# Reshaping a minibinder for the Doc toxin

A glycine, with no side chain at all, sits among the bulky glutamates on one face of the Doc toxin (Death on curing protein) from Desulfovibrionales. This largely acidic, helical face is the site for a 76-residue helical minibinder.

Target sequence: MKRYALEITVHAQDDLGDIGEYIESRDGEEQAHAVLDSLLEAVHSLQSLPERGNHPPEMKRLGLTGVRELHVMSYRVLYQIAAGTVYVVAFISARRDVQAQLSERLLR

Starting binder: DPRGLIARLIYSVRRVQRQAKTDDRQPEKLEREARRLIRIIEDNRDKLPPRGAVDRLLSTLRDLAARLRRIRRRRR

Predicted structure:
């Protein structure tokens, strides 16, 4: 079974910070840590079988098939696969539109 | 452990930055926290991703610690 390298982009790191701050304000520090740990557990799982993630429907409608996602708790983990590496490009709320969130990160 | 450490560090650094901006700042406490986070990063450098994210966190923390130290000195 192929094991992929893993990278978390600067934008995705900023998303993790935003999520941590949001959860802390709502549910406290311990819950923020638990959510961040769950997101990173899912991220590390992508080193195996990363093609199992579906394409976001809103991106498929635009013909953009290079982005995949996993759903973790109330979040979508968005990533791309290139040259033996998984690039995590965003963490967004499951209710948010991926197209709007990624328009400046991927379309170049 | 180390797999979630980068995410928790990102969150912790942003928390210190936010607290340093409020009107009820505690510069001694915040400087100690910034220095603690620097030590955690340096002690775990080999377990953190090699991309520029770690360097960005260190630069942020070092700038905060220097600013907070200047605030402390003016109060003496």
């Amino acid at each position: 079974m192929k094991r992929y390298a893993l990278e978390i982009t600067v934008h995705a790191q900023d998303d993790l910070g935003d999520i941590g701050e949001y959860i802390e304000s709502r549910d406290g520090e311990e819950q923020a840590h638990a959510v961040l740990d769950s997101l990173l557990e899912a991220v590390h799982s992508l080193q195996s079988l990363p093609e199992r993630g579906n394409h976001p429907p809103e991106m498929k409608r635009l013909g953009l098939t290079g982005v995949r996602e996993l759903h973790v708790m109330s979040y979508r983990v968005l990533y791309q696969i290139a040259a033996g590496t998984v690039y995590v490009v965003a963490f967004i709320s499951a209710r948010r539109d991926v197209q709007a969130q990624l328009s400046e990160r991927l379309l170049r | 452990d180390p797999r979630g450490l980068i995410a928790r560090l990102i969150y912790s650094v942003r928390r210190v930055q936010r607290q340093a901006k409020t009107d009820d700042r505690q510069p001694e406490k915040l400087e100690r926290e910034a220095r603690r986070l620097i030590r955690i990063i340096e002690d775990n450098r080999d377990k953190l991703p090699p991309r520029g994210a770690v360097d960005r966190l260190l630069s942020t923390l070092r700038d905060l610690a220097a600013r907070l130290r200047r605030i402390r000195r003016r109060r003496r």

All structures and binding effects here are computed, and none is measured. Each round makes its swaps in the binder and compares the result with the best design so far.

## Round 1: R3Q

Problem: What does R3Q do near the start of the binder's first helix?

Solution: Predicted binding is weaker, so R3 stays. The arginine rests against target H44 and hydrogen-bonds to it through its backbone. The variant has no reliable placement, but the shorter, uncharged glutamine may cover the histidine less well.

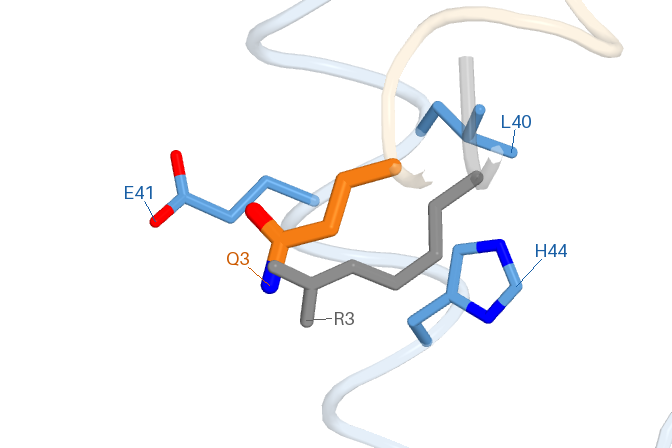
R3Q near target L40, E41 and H44, with the old side chain gray, the new one orange and target residues blue. Only one of the repeated predictions is pictured each time, with dashes for its possible hydrogen bonds; the text goes by what most predictions agree on, which may be fewer bonds.

## Round 2: Y11F and S12K

Problem: How do Y11F and S12K fare in the first helix?

Solution: The pair is predicted to improve binding, and both swaps are kept. Y11 lies over the target's glycine, G20, amid E21, E24, A32, H33 and L36. F11 keeps most of this packing but lacks the hydrogen bond to E24. K12 only grazes target E29 and H33, where serine has no steady contact. Elsewhere, binder R14 gains a salt bridge to target D14, and binder P50 meets target E7 and I8. Neither swap can be credited alone.

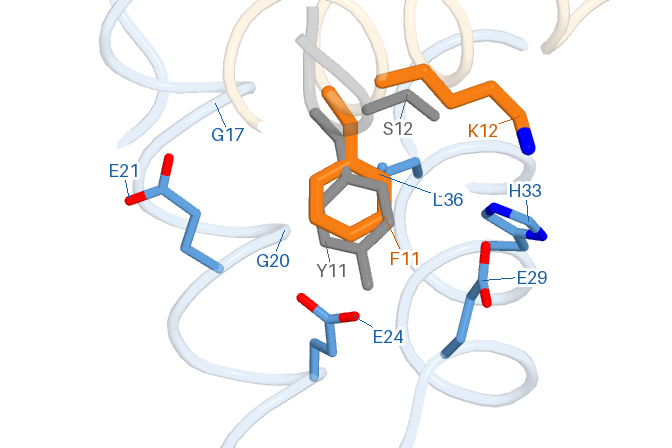
Y11F and S12K among target G20, E21, E24, E29, H33 and L36.

## Round 3: A7V and R8S

Problem: What follows from A7V and R8S, neighbors in the first helix?

Solution: The variant scores below the best design so far and is dropped. A7 nestles against target L16, L36 and L40, while R8 lies along target H33 and forms a salt bridge with D37. The new arrangement is uncertain: branched valine may crowd the leucines, and serine cannot supply the charge.

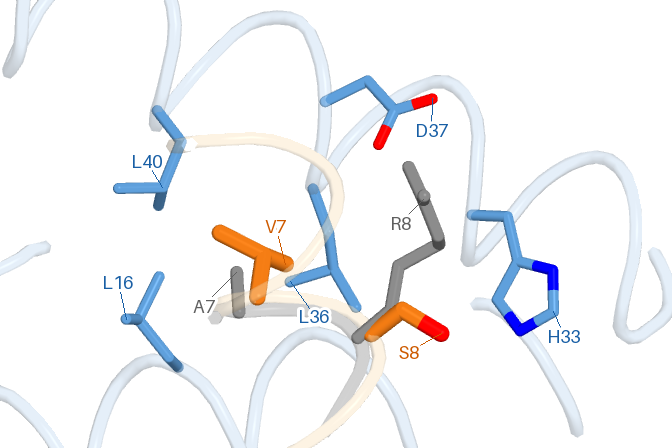
A7V and R8S, laid onto the earlier design's pose, near target L16, H33, L36, D37 and L40.

## Round 4: R3N and R15N

Problem: What happens when R3N and R15N put asparagines into the first helix?

Solution: Predicted binding is much weaker, and both arginines stay. R3 contacts target H44, and R15 forms salt bridges with target E24 and E29. The variant cannot be placed with confidence. Asparagine is short, neutral and a poor helix former, so either swap could contribute.

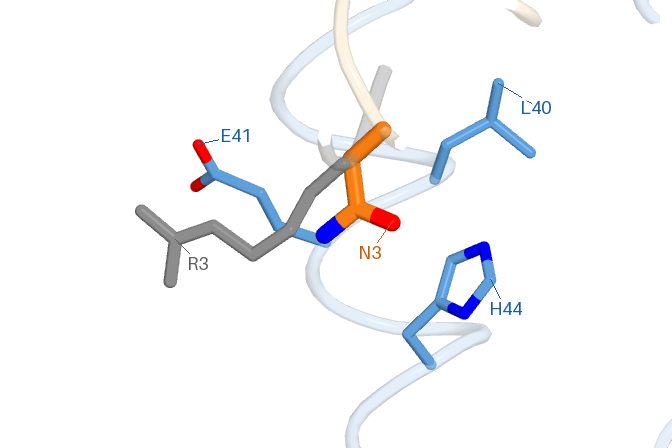
R3N beside target L40, E41 and H44.

## Round 5: F11S

Problem: How does F11S, midway along the first helix, affect the design?

Solution: It is predicted to be deleterious, so F11 remains. The ring covers target G20 and touches E21, E24, H33 and L36. No dependable complex emerges with serine, which is probably too small to fill the hollow above the glycine.

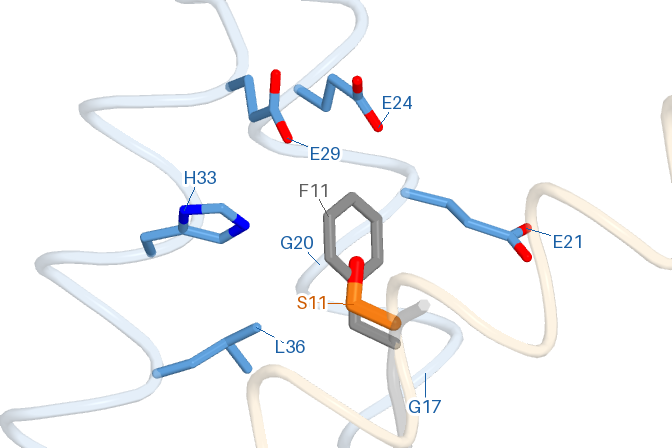
F11S facing target G20, E21, E24, H33 and L36.

## Round 6: R8K and R51F

Problem: What comes of pairing R8K in the first helix with R51F in the third?

Solution: The pair is predicted to impair binding and is set aside. R8 touches target H33 and pairs with D37, whereas R51 has no lasting target contact. Lysine keeps the charge but has less reach and lacks arginine's flat tip. That could matter, though the variant's position is unresolved and F51 may share the blame.

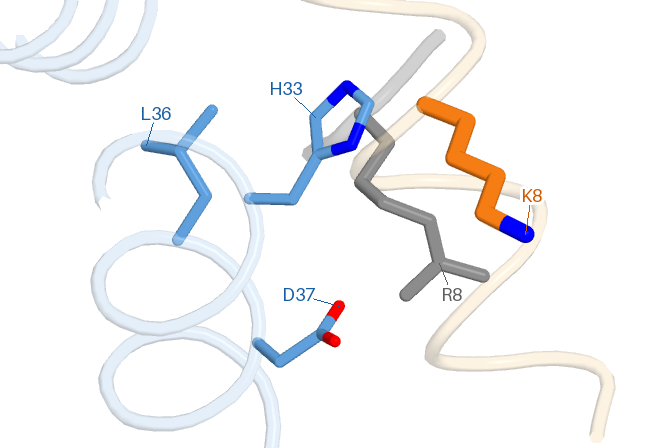
R8K near target H33, L36 and D37.

## Round 7: R3H and R8K

Problem: How does the first helix respond to R3H with R8K?

Solution: This variant scores far below the best design so far and is discarded. The swaps replace the arginines that meet target H44 and D37, and no trustworthy binding arrangement results. Each position has already changed in a weaker-scoring variant, so both may contribute.

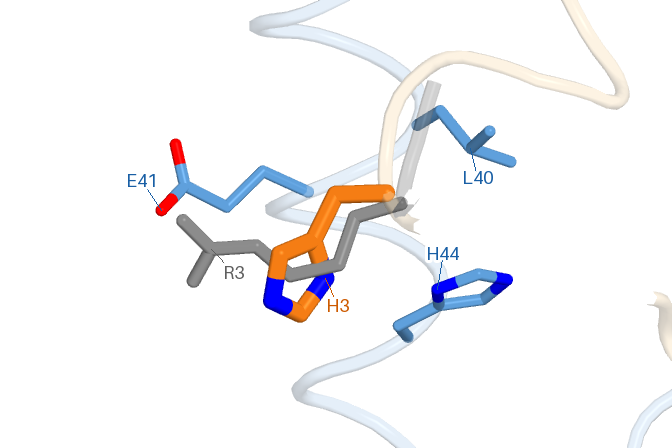
R3H near target L40, E41 and H44.

## Round 8: R14Y and A53Y

Problem: What is the effect of R14Y in the first helix and A53Y in the third?

Solution: The pair is predicted to be strongly deleterious, and neither swap is kept. Binder R14 lies over target G17 and forms salt bridges with D14, D18 and E21. A53 sits against target Q13. The variant's geometry is unclear, but tyrosine removes the charge at one site and may be too bulky at either.

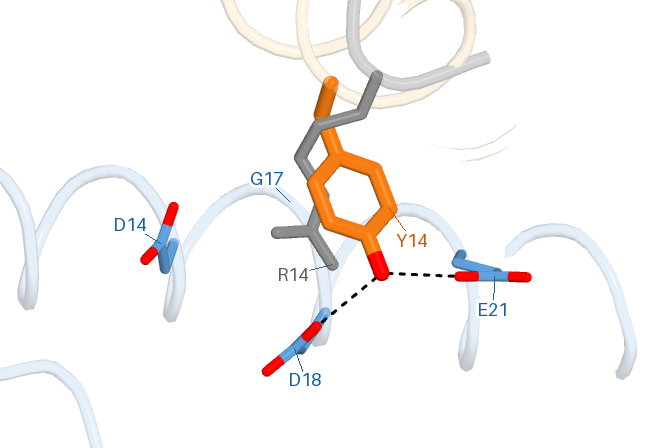
R14Y near target D14, G17, D18 and E21.

## Round 9: P50W and R56L

Problem: What do P50W, in the loop before the third helix, and R56L, within that helix, do together?

Solution: Predicted binding is far weaker, so both are dropped. P50 rests on the target strand at L6, E7 and I8. R56 hydrogen-bonds to target Q13 and pairs with D14. Leucine can form neither bond, and tryptophan may crowd the strand, although no reliable model of the complex shows this.

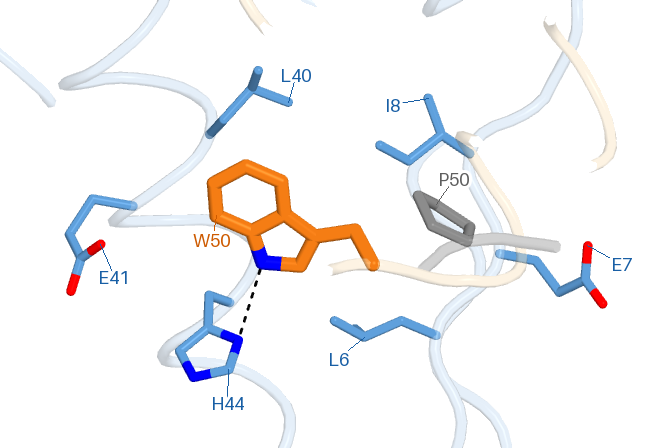
P50W beside target L6, E7, I8, L40, E41 and H44.

## Round 10: G4I

Problem: What does G4I change early in the first helix?

Solution: The swap is predicted to be beneficial and is carried forward. Glycine merely brushes target D37 and L40, while isoleucine packs against both and E41. Binder R8 loses its packing on D37, but the added nonpolar contact seems to outweigh that. Replacing glycine may also steady the helix.

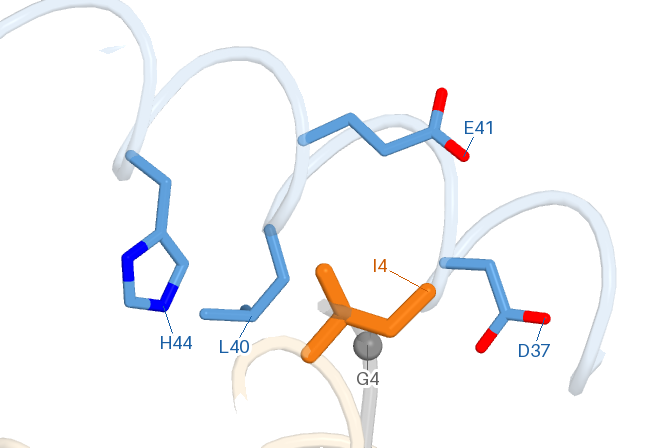
G4I against target D37, L40, E41 and H44.

## Round 11: F11Y and R56I

Problem: How does F11Y in the first helix combine with R56I in the third?

Solution: The combination scores below the best design so far and is not adopted. Y11 regains the hydrogen bond to target E24 but loses contact with A32. R56 packs against target V10 and hydrogen-bonds to Q13, whereas I56 only skims V10. Binder P50 also loses touch with target I8. The restored bond apparently does not offset these losses.

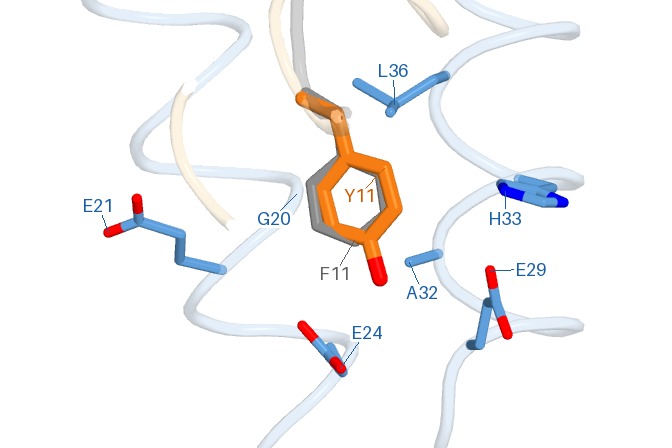
F11Y among target G20, E24, A32, H33 and L36.

## Round 12: I6T and R18A

Problem: What results from I6T and R18A, far apart along the first helix?

Solution: They are predicted to impair binding severely, and neither is retained. Binder I6 lies against target L40, and R18 forms a salt bridge with target E21. The variant finds no convincing placement. Less nonpolar surface at one end and a lost charge at the other are both plausible causes.

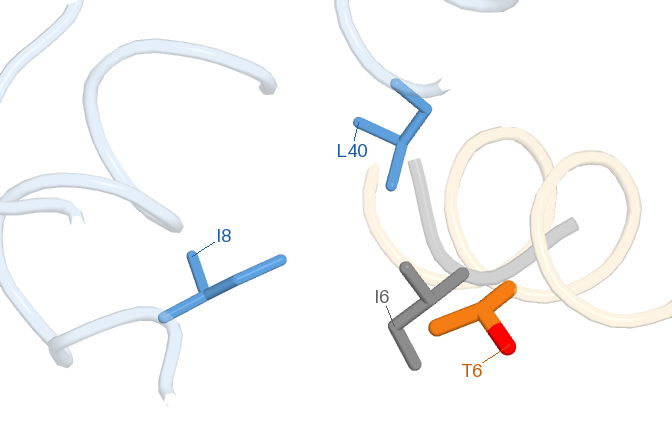
I6T near target I8 and L40.

## Round 13: P50S and G52M

Problem: Where the loop enters the third helix, what do P50S and G52M do?

Solution: Predicted binding is much stronger, and both swaps are carried forward. P50 only rests on the target strand. S50 makes a backbone-to-backbone hydrogen bond with target L6 and also hydrogen-bonds to E7 and the backbone of I8. Where G52 hardly reaches target E7, M52 packs against it, and the backbones of binder R51 and M52 both bond to it.

Unlike proline, serine has a backbone NH and a hydroxyl to offer, which plausibly lets the loop fasten to the strand, though the swaps are not tested separately. The predicted gain comes even as binder R3 loses its hydrogen bond to target H44 and binder R14 trades its salt bridge with target D14 for a bond to that residue's backbone.

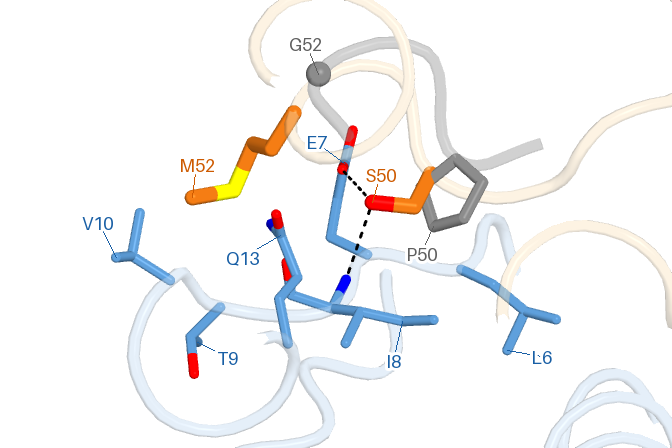
P50S and G52M alongside target L6, E7, I8, T9, V10 and Q13.

## Round 14: R51K

Problem: What does R51K do at the start of the third helix?

Solution: It is predicted to be neutral, and R51 stays. Both residues hydrogen-bond to target E7 through their backbone, which likely explains why this side-chain change matters so little.

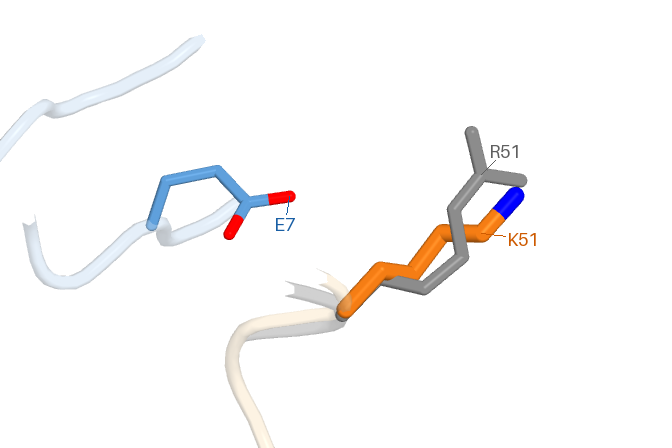
R51K next to target E7.

## Round 15: A7G

Problem: How does the design respond to A7G in the first helix?

Solution: Predicted binding is about the same, so A7 remains. Alanine packs against target L16, L36 and L40, while glycine only grazes the latter two. Binder F11 gains contact with target E29, which may compensate, or the alanine's methyl group may simply add little.

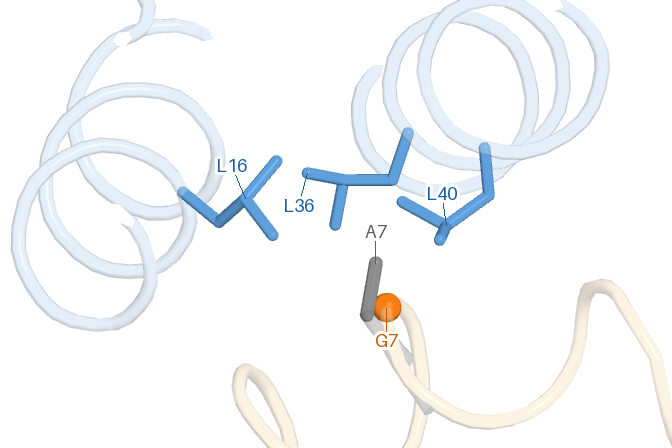
A7G facing target L16, L36 and L40.

## Round 16: R3K and R18Y

Problem: What follows from R3K and R18Y in the first helix?

Solution: The pair is predicted to impair binding and is dropped. K3 still rests against target H44, but Y18 has no steady contact in place of R18's salt bridges to target E21 and E24. Binder R8 gains a hydrogen bond to target H33. The lost bridges are the likelier cause, though R3K is not cleared.

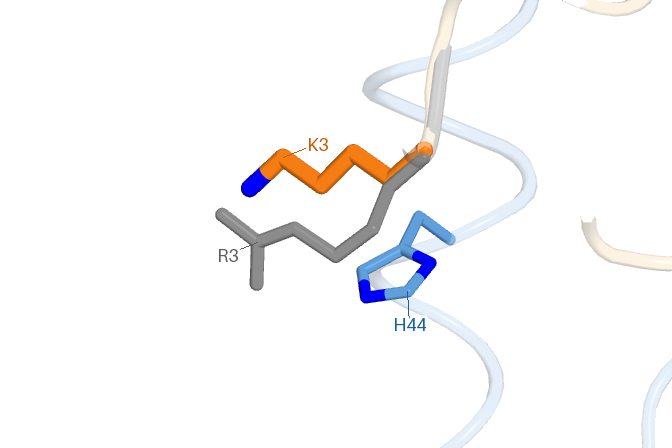
R3K beside target H44.

## Round 17: R14S and P49E

Problem: How do R14S in the first helix and P49E in the loop fare together?

Solution: The variant scores about level with the best design so far and is not kept. Binder S14 just brushes target G17, giving up arginine's salt bridges to D18 and E21. E49 trades proline's packing on target L6 for a salt bridge to the target's own R3 and a hydrogen bond to Q47. Binder K12 also pairs with target E29, and binder I10 reaches target L16. Gains may balance losses.

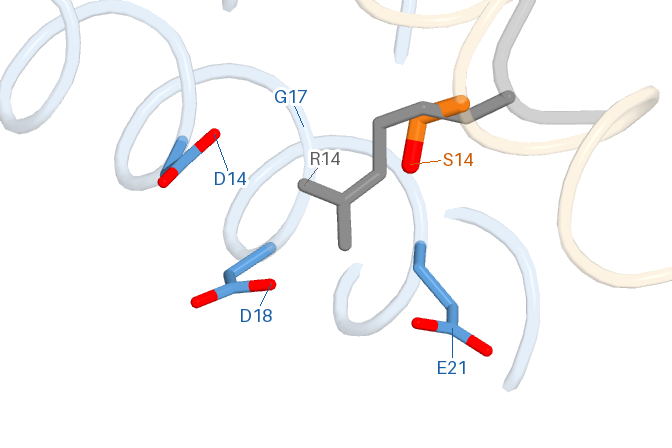
R14S near target D14, G17, D18 and E21.

## Round 18: D46A and P49E

Problem: What happens when D46A in the second helix accompanies P49E?

Solution: The pair is predicted to be neutral and is left out. Binder position 46 has no steady target contact with either residue. E49 again leaves target L6 for target R3 and Q47, and also touches H44. With no predicted gain here, P49E seems unlikely to be masking a large cost of R14S in round 17.

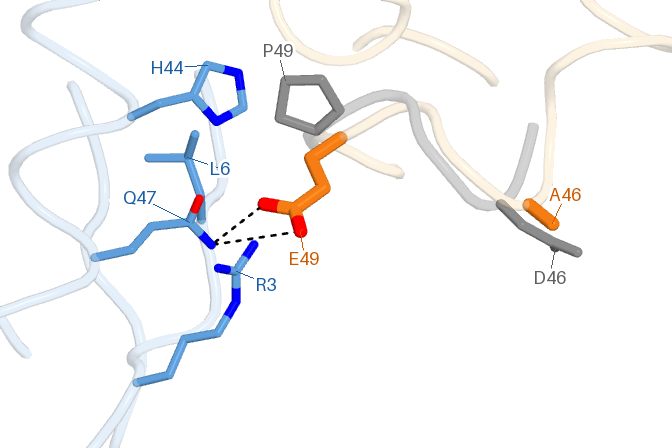
P49E and D46A, with target R3, L6, H44 and Q47.

## Round 19: R56M

Problem: What does R56M do on its own in the third helix?

Solution: Predicted binding is weaker, so R56 stays. Methionine preserves the packing on target V10 but loses the hydrogen bond to Q13 and the salt bridge to D14. Together with the leucine and isoleucine variants, this suggests that the position needs arginine's polar, charged tip.

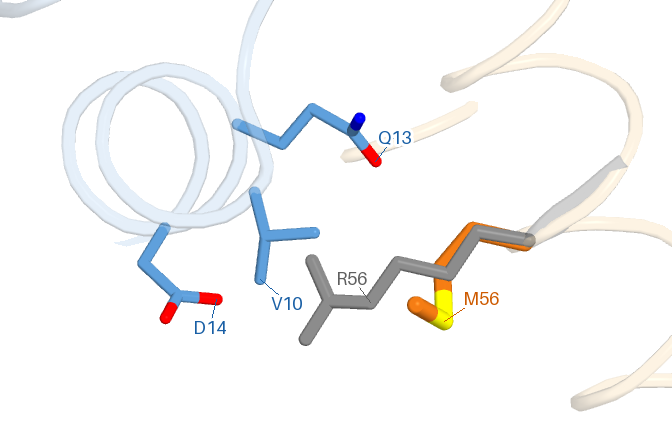
R56M near target V10, Q13 and D14.

## What this target wants from a binder

The best design overall comes from round 13. It carries G4I, Y11F, S12K, P50S and G52M, scores far above the start and has a confidently predicted interface.

Final binder: DPRILIARLIFKVRRVQRQAKTDDRQPEKLEREARRLIRIIEDNRDKLPSRMAVDRLLSTLRDLAARLRRIRRRRR

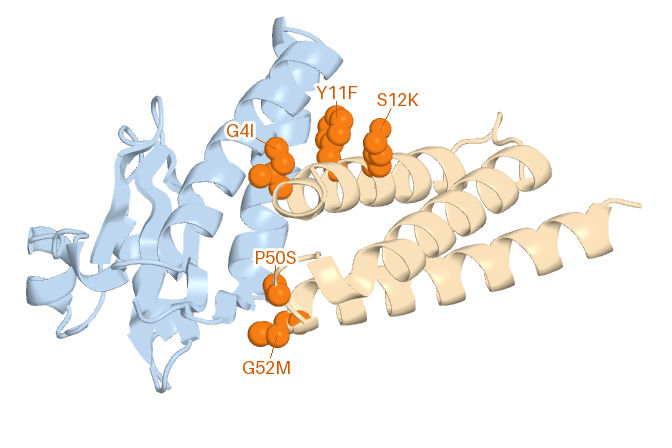
The final complex, with the target pale blue, the binder pale orange and side chains that differ from the start as orange spheres.

The predictions favor a first helix with nonpolar side chains at its center of contact: an aromatic ring at binder position 11 over target G20, and isoleucine at 4 against target L40, which binder I6 also touches. A small residue suits position 7. At the target's L6–I8 strand, they favor a hydrogen-bonding loop, here with binder S50 and M52 together.

Around these contacts, the predictions favor arginine at binder position 3 against target H44 and at 56 against target Q13 and D14. Binder R8, R15 and R18 also suit the acidic surface, though that evidence comes only from paired swaps. Serine at 14, glutamate at 49, alanine at 46 and lysine at 51 appear tolerated.

They argue against serine at binder position 11, glutamine at 3 and nonpolar residues at 56. Less certainly, they warn against large aromatic side chains at 14, 50 and 53.